Q: How does a small protein grip a site on translocation protein TolB where exposed strand backbone, greasy side chains and charged arginines lie close together?

A: It has to replace the water around polar groups with hydrogen bonds while covering the nonpolar surface. Every structure and binding outcome here is a prediction from a modeled interface, with nothing measured.

Q: The target sequence is: MPLEGSSQQLPAPPAGVQQRRLTHSRGVALQPRHWLRAAPDGSQIAFLMADAAEVIQLWTVSPNGGEPRQITRLSHSIQSAFSWHPDGQAIAFICDNSVMRCDVESGACQRLTRRTEEAPSGDAVVWSPDGTQIAYMREVNGWRQLFTVAAVTA

The starting minibinder is: MSIEIKARVDSFNASEKVKKEILEILETLEDAGKILYADDIDYWRTKSGINLVVTIVNGEDPWKFEFKD

Structure prediction before any mutation:
Amino acid sequence: MPLEGSSQQLPAPPAGVQQRRLTHSRGVALQPRHWLRAAPDGSQIAFLMADAAEVIQLWTVSPNGGEPRQITRLSHSIQSAFSWHPDGQAIAFICDNSVMRCDVESGACQRLTRRTEEAPSGDAVVWSPDGTQIAYMREVNGWRQLFTVAAVTA
Amino acid sequence: MSIEIKARVDSFNASEKVKKEILEILETLEDAGKILYADDIDYWRTKSGINLVVTIVNGEDPWKFEFKD
């Protein structure tokens, strides 16, 4: 059980450096390999956190602190690191043994690959620089192989 | 300090002064048991400098640090 918004205080930073605690709620629960990543323009910070049903969802918080906002409402936990689309409007990840993308504003998710018996690798899900493709990895005959998928379904 | 954290900070698009300040903070946090991995940090540039965000272990709240650069 995560510590409920503990009264943590960090050591003083070097002179001229400002520090700010970003959340004060019951908890941004620590996840193994949770990833806290800023949107490309710094407008939001995304991270993984379990919801009330203990399903790992995607959330955002203002870089100026405040209440986290739940983005996804998936029926299965997110299985991977995630990455922001270059334009900051979408996030890609692995869920339900599939590569998915999620619209950050609406929370609408789109399955981009067919669900498979084994999940794609959770270590890398990366947008192309132009945002049109997503790279991911699978093990094939004992070796990791790189794949890509168009960022939108047909 | 872990080599992975040092390498991550070395790759930042920031001045050597700011990178040094970041490493000082991260070393202090690591010594206090507050961070473990290079994946615990991220950063972005602003008009006036750099923002660094840090995931704190054990479910504690994350923090942001602001640097002029």
């Amino acid at each position: 059980m995560p510590l409920e918004g503990s009264s943590q205080q960090l050591p003083a930073p070097p002179a001229g450096v400002q520090q700010r605690r970003l959340t004060h709620s019951r908890g941004v629960a620590l996840q193994p390999r949770h990833w806290l990543r800023a949107a490309p323009d710094g407008s939001q910070i995304a991270f993984l956190m379990a919801d009330a049903a203990e399903v790992i969802q995607l959330w955002t918080v203002s870089p100026n602190g405040g209440e986290p906002r739940q983005i996804t409402r998936l029926s299965h936990s997110i299985q991977s690191a995630f990455s922001w689309h270059p334009d900051g409007q979408a996030i890609a990840f692995i869920c339900d043994n599939s590569v998915m993308r999620c619209d950050v504003e609406s929370g609408a998710c789109q399955r981009l690959t067919r669900r498979t018996e084994e999940a794609p690798s959770g270590d890398a899900v990366v947008w192309s620089p132009d945002g049109t493709q997503i790279a991911y990895m699978r093990e094939v005959n004992g070796w990791r192989q790189l794949f890509t998928v168009a960022a939108v379904t047909a | 300090m872990s080599i992975e954290i040092k390498a991550r900070v070395d790759s930042f698009n920031a001045s050597e002064k700011v990178k040094k300040e970041i490493l000082e903070i991260l070393e202090t946090l690591e010594d206090a048991g507050k961070i473990l991995y290079a994946d615990d940090i991220d950063y972005w540039r602003t008009k006036s400098g750099i923002n660094l965000v840090v995931t704190i272990v054990n479910g504690e709240d994350p923090w942001k640090f602001e640097f002029k650069d």

What does E21Q, in the binder's second helix, do?

A: It is predicted to leave binding about the same. Glutamate and glutamine both only graze TolB's P14 and V17, so the charge seems to matter little. The starting design remains the current lead.

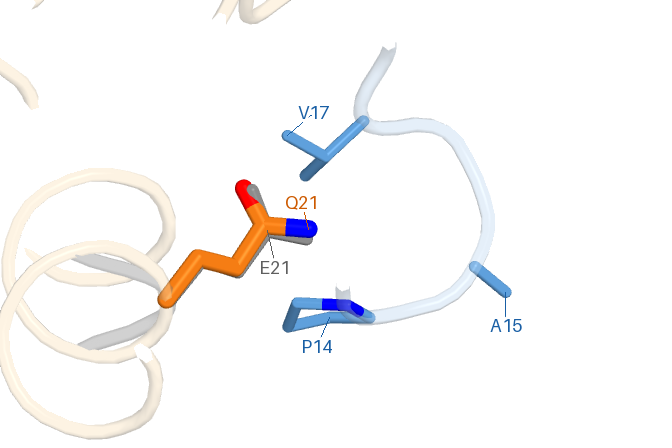
E21Q near TolB's P14, A15 and V17, with the old side chain gray, the new one orange and target residues blue, as in all close-ups. Dashes in these pictures mark polar contacts in a single prediction; the text goes by what most predictions agree on, which may be fewer bonds.

Q: And E66S, in the third strand?

A: Predicted binding holds steady, so the change is not kept. The binder residue pairs with TolB's Q18 through backbone atoms, which serine supplies as well as glutamate does.

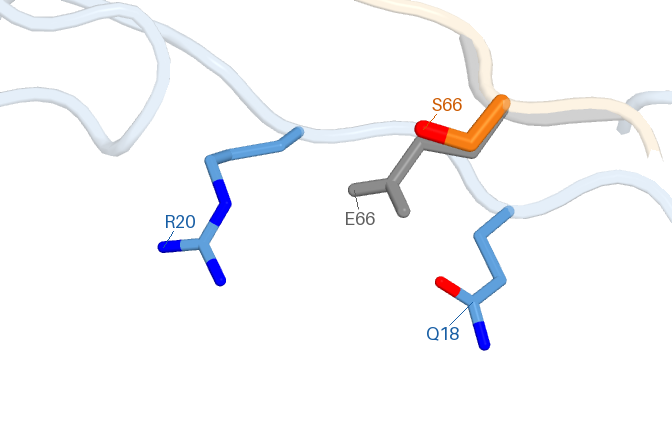
E66S beside TolB's Q18 and R20.

Q: What about E66A?

A: This is predicted to impair binding severely, and the variant has no reliable docked position. Alanine could make the same backbone bond, so the contacts do not explain it. Polarity may help on this strand edge.

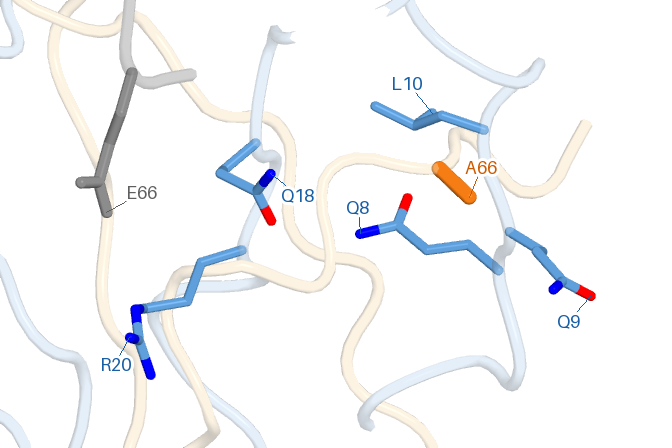
E66A, overlaid on the lead's pose, with TolB's Q18 and R20.

Q: How does the neighboring F65L fare?

A: It is predicted to impair binding greatly, leaving the pose uncertain. Phenylalanine rests against TolB's L10, V17 and Q19. Leucine is also greasy, but its branched shape may fit that surface poorly.

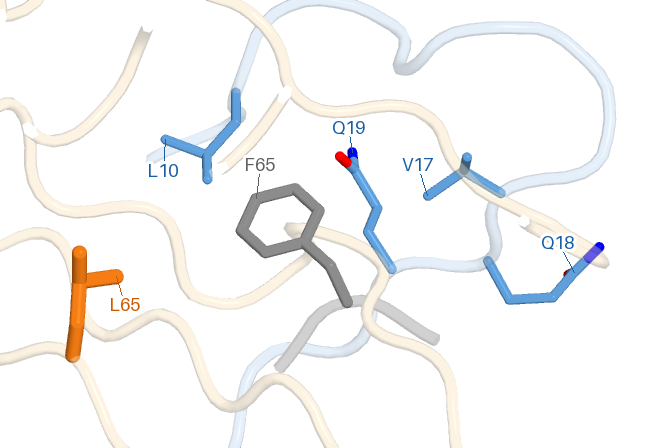
F65L, overlaid on the lead's pose, with TolB's L10, V17 and Q19.

Q: What does P62I do, earlier in that strand?

A: It is predicted to improve binding greatly and becomes the current lead. Proline touches TolB's L22 and L36. Isoleucine keeps both, along with the backbone pairing to L22, and also reaches T23 and F47. It probably fills this hydrophobic patch better, and it has the backbone NH that proline lacks, consistent with a new hydrogen bond to T23.

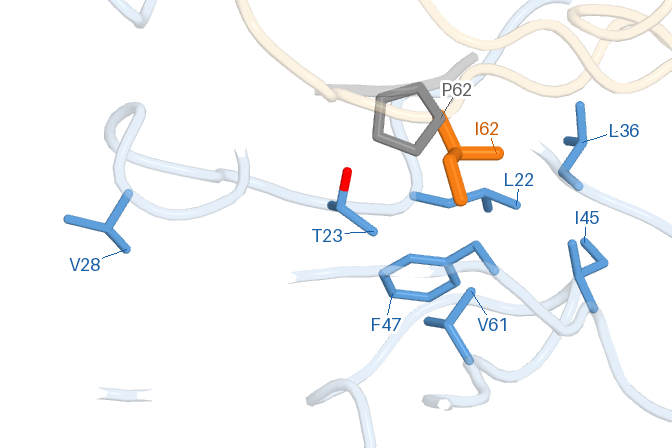
P62I among TolB's L22, T23, L36 and F47.

Q: And K64L+F65Y, in the same strand?

A: The pair is predicted to improve binding and is carried forward. Leucine gives up lysine's hydrogen bond to TolB's P63 but still lies against L22 and P63, now without a charge. Tyrosine retains the V17 and Q19 contacts, reaches P13 and hydrogen-bonds to Q19. The binder's E66 also gains a salt bridge to TolB's R20. Neither change can be credited alone.

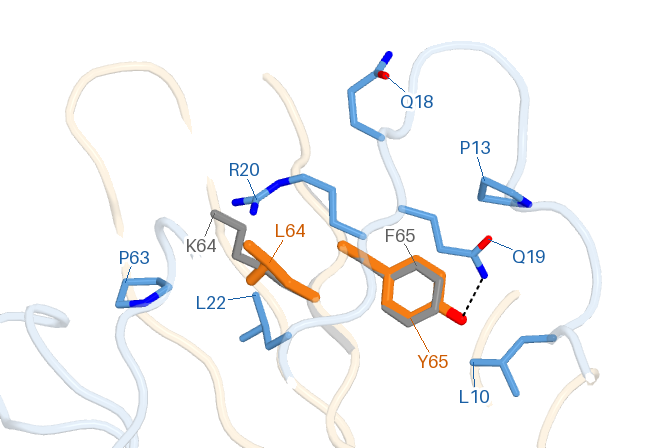
K64L+F65Y with TolB's P13, Q19, R20, L22 and P63.

Q: What comes of D39G, in the loop before the first strand?

A: Binding is predicted to stay much the same, and the lead stands. Aspartate's contact with TolB's W35 and salt bridge to R37 give way to a backbone bond with L36, perhaps an even trade.

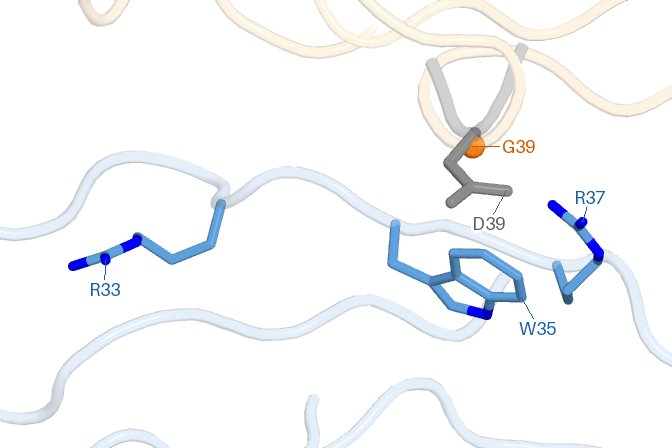
D39G near TolB's R33, W35 and R37.

Q: And D42Q, in the first strand?

A: That one is predicted to impair binding. Aspartate sits against TolB's R37 and hydrogen-bonds to the backbone of A38, whereas glutamine turns to L36. The binder's D39 also loses its salt bridge to R37. An acid may help organize this region around the arginine.

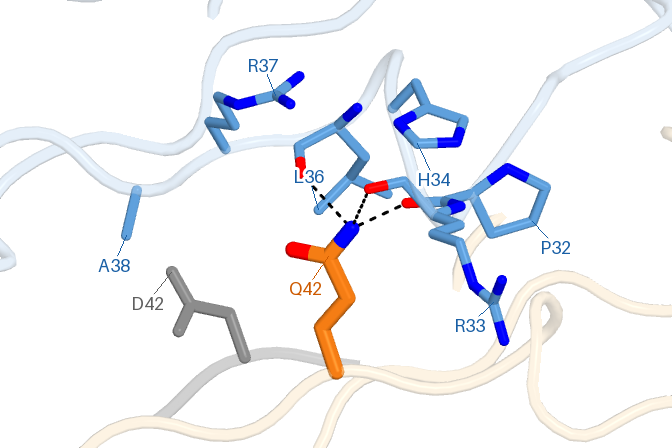
D42Q near TolB's L36, R37 and A38.

Q: What about L52R, in the second strand?

A: It is predicted to improve binding, giving a new current lead. Leucine has no lasting contact with TolB, while the longer arginine hydrogen-bonds to its N64. That bond, with added packing of the second helix on TolB's P11 and V17, may outweigh the nearby positive charge of R20 and some contacts lost elsewhere.

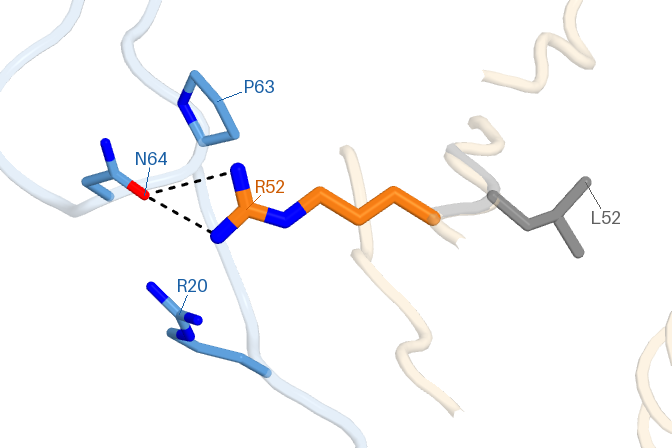
L52R with TolB's R20, P63 and N64.

Q: How does K34Y do, in the loop after the second helix?

A: It is predicted to impair binding sharply, and no dependable pose emerges. Lysine lies along TolB's L10 and hydrogen-bonds to the backbone of Q9. A bulky ring probably cannot copy that slim, flexible reach.

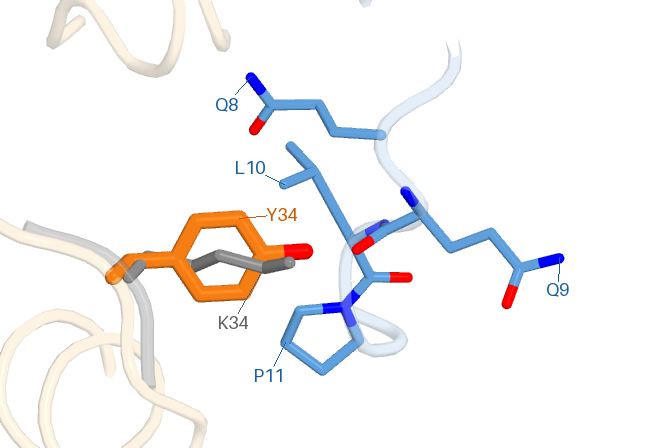
K34Y, overlaid on the lead's pose, with TolB's Q9 and L10.

Q: And T55L+E66T, in the second and third strands?

A: Together they are predicted to impair binding heavily, with no trustworthy docking. The binder's T55 only brushes TolB's L36, while E66 pairs with Q18 and forms a salt bridge to R20. Threonine cannot make that bridge, but the larger leucine could equally be responsible.

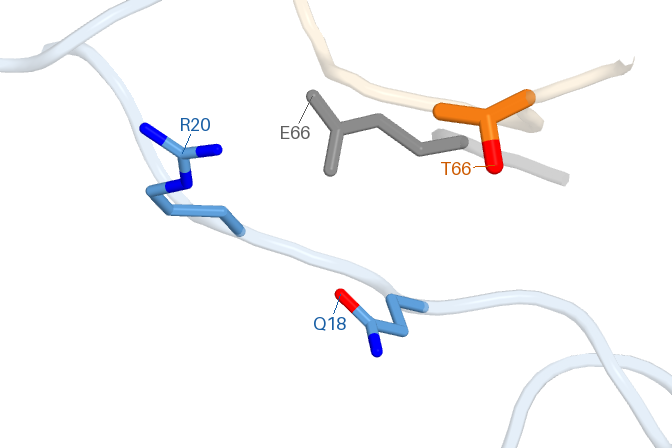
E66T, overlaid on the lead's pose, with TolB's Q18 and R20.

Q: What does L29M+W63K do, in the second helix and third strand?

A: The combination is predicted to impair binding. Methionine keeps leucine's contact with TolB's P11 but loses L10. Tryptophan spans TolB's L10, Q19, R20 and R21, whereas lysine touches only L10 and R21 and brings positive charge near the arginines. Reduced coverage is a plausible cause, though the two changes cannot be separated.

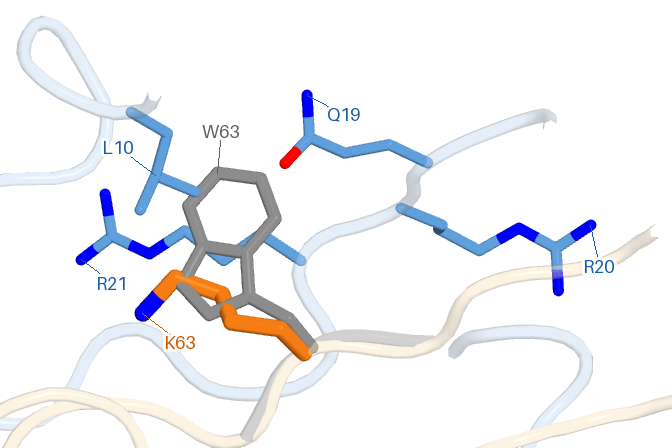
W63K with TolB's L10, Q19, R20 and R21.

Q: And E24Q, in the second helix?

A: It is predicted to impair binding drastically, leaving the placement in doubt. Glutamate rests on TolB's P14, which the similarly sized glutamine should manage too, so the contacts offer no explanation.

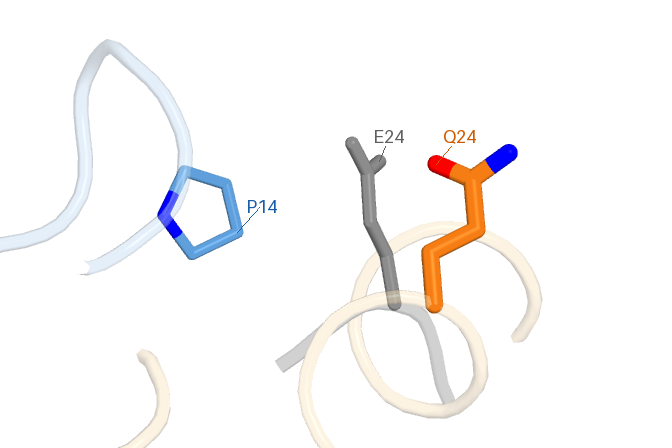
E24Q, overlaid on the lead's pose, with TolB's P14.

Q: What happens with D39N, back in the loop?

A: This change is predicted to improve binding and joins the current lead. Asparagine preserves the contact with TolB's W35 and the backbone bond to R37, and adds backbone pairing with L36. The binder's D40 gains a hydrogen bond to the W35 backbone. In this lead the aspartate has no salt bridge to lose. Glycine also pairs with L36, without a gain, so keeping the W35 contact as well may be what counts.

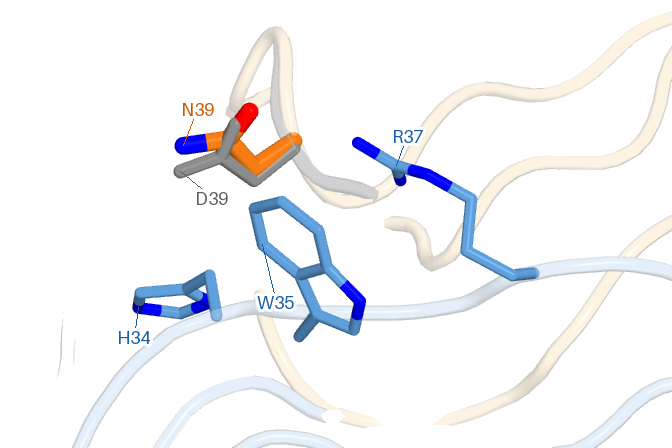
D39N beside TolB's H34, W35 and R37.

Q: How about Y65Q, in the third strand?

A: Predicted binding barely moves, and tyrosine stays. Glutamine loses TolB's P13 but still touches V17 and Q19 and hydrogen-bonds to Q19. A ring is thus not essential here. That hydrogen bond may compensate in a way leucine's side chain cannot.

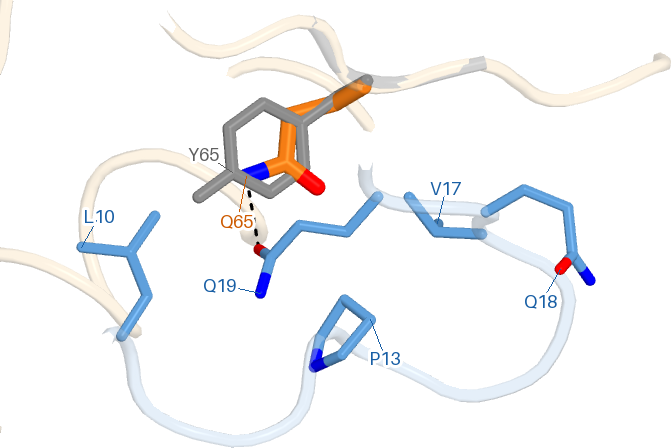
Y65Q with TolB's P13, V17 and Q19.

Q: And E24A+F67I, in the second helix and third strand?

A: The pair is predicted to leave binding essentially unchanged and is set aside. Alanine loses touch with TolB's P14, while isoleucine covers V17 as phenylalanine does. The binder's E24 thus appears dispensable in this pairing, which makes the E24Q result harder to interpret.

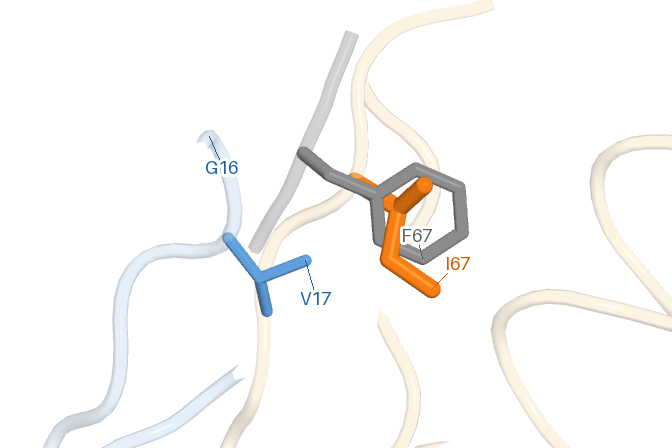
F67I beside TolB's G16 and V17.

Q: What of T28V+D42E, in the second helix and first strand?

A: No real difference in binding is predicted, so neither is kept. Valine adds TolB's P14 to threonine's contact with P11. Glutamate preserves aspartate's contact with R37 and its bond to the A38 backbone. Since glutamine does not, charge may matter more than length at binder position 42.

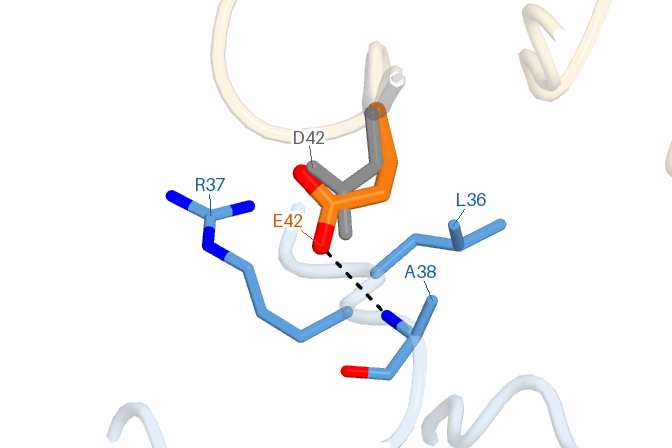
D42E near TolB's L36, R37 and A38.

Q: What does K34L do in its loop?

A: It is predicted to impair binding. Leucine only skims TolB's Q8, L10 and P11, and its side chain cannot hydrogen-bond to the Q9 backbone. Together with the tyrosine variant, this suggests a need for lysine's long chain and polar tip.

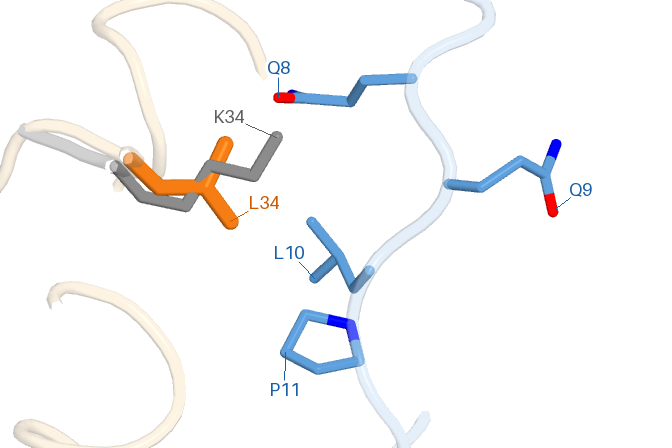
K34L near TolB's Q8, Q9, L10 and P11.

Q: And E60M, at the start of the third strand?

A: Binding is predicted to remain comparable, and the lead is retained. A backbone bond with TolB's V28 is exchanged for a contact with G27, apparently at little cost.

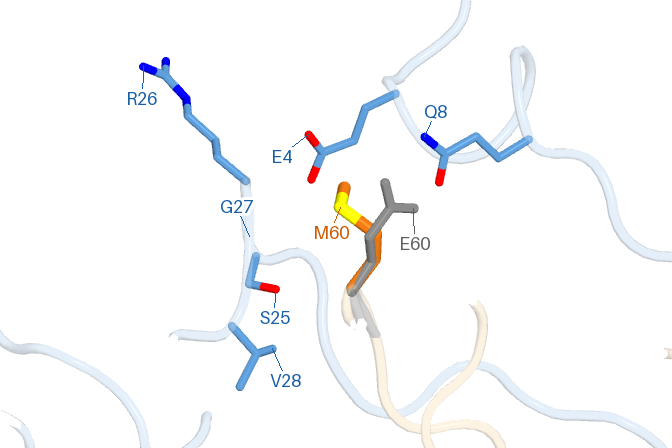
E60M near TolB's R26, G27 and V28.

Q: Which design comes out best overall?

A: The one carrying D39N+L52R+P62I+K64L+F65Y. It is predicted to bind far better than the start, with a confidently modeled interface.

Its sequence is: MSIEIKARVDSFNASEKVKKEILEILETLEDAGKILYANDIDYWRTKSGINRVVTIVNGEDIWLYEFKD

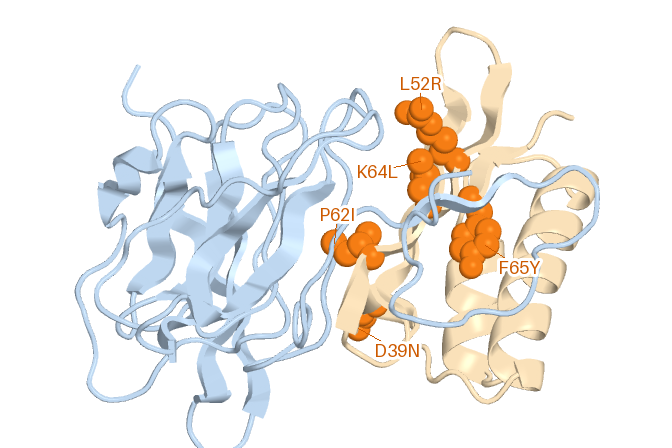
The final complex, with TolB pale blue, the binder pale orange and side chains that differ from the start as orange spheres.

Q: What does this target want from a binder?

A: The predictions favor a strand whose backbone pairs with TolB's Q18, R20 and L22 through binder positions 66, 64 and 62. Along it, they favor isoleucine at 62 to reach TolB's L36 and F47, with tryptophan at 63 and leucine at 64, though those two are judged only in paired changes. Position 65 suits an aromatic ring or a glutamine that bonds to TolB's Q19, and 66 suits glutamate or, in the starting design, serine.

Around that strand, the binder's second helix covers TolB's P11, P14 and V17, and its W44 rests on I45 and P63. The predictions favor lysine at 34, asparagine at 39, an acid at 42 and arginine at 52, all bonding to TolB's backbone or polar groups. They argue against leucine or tyrosine at 34, glutamine at 42, leucine at 65, alanine at 66 and, for unclear reasons, glutamine at 24.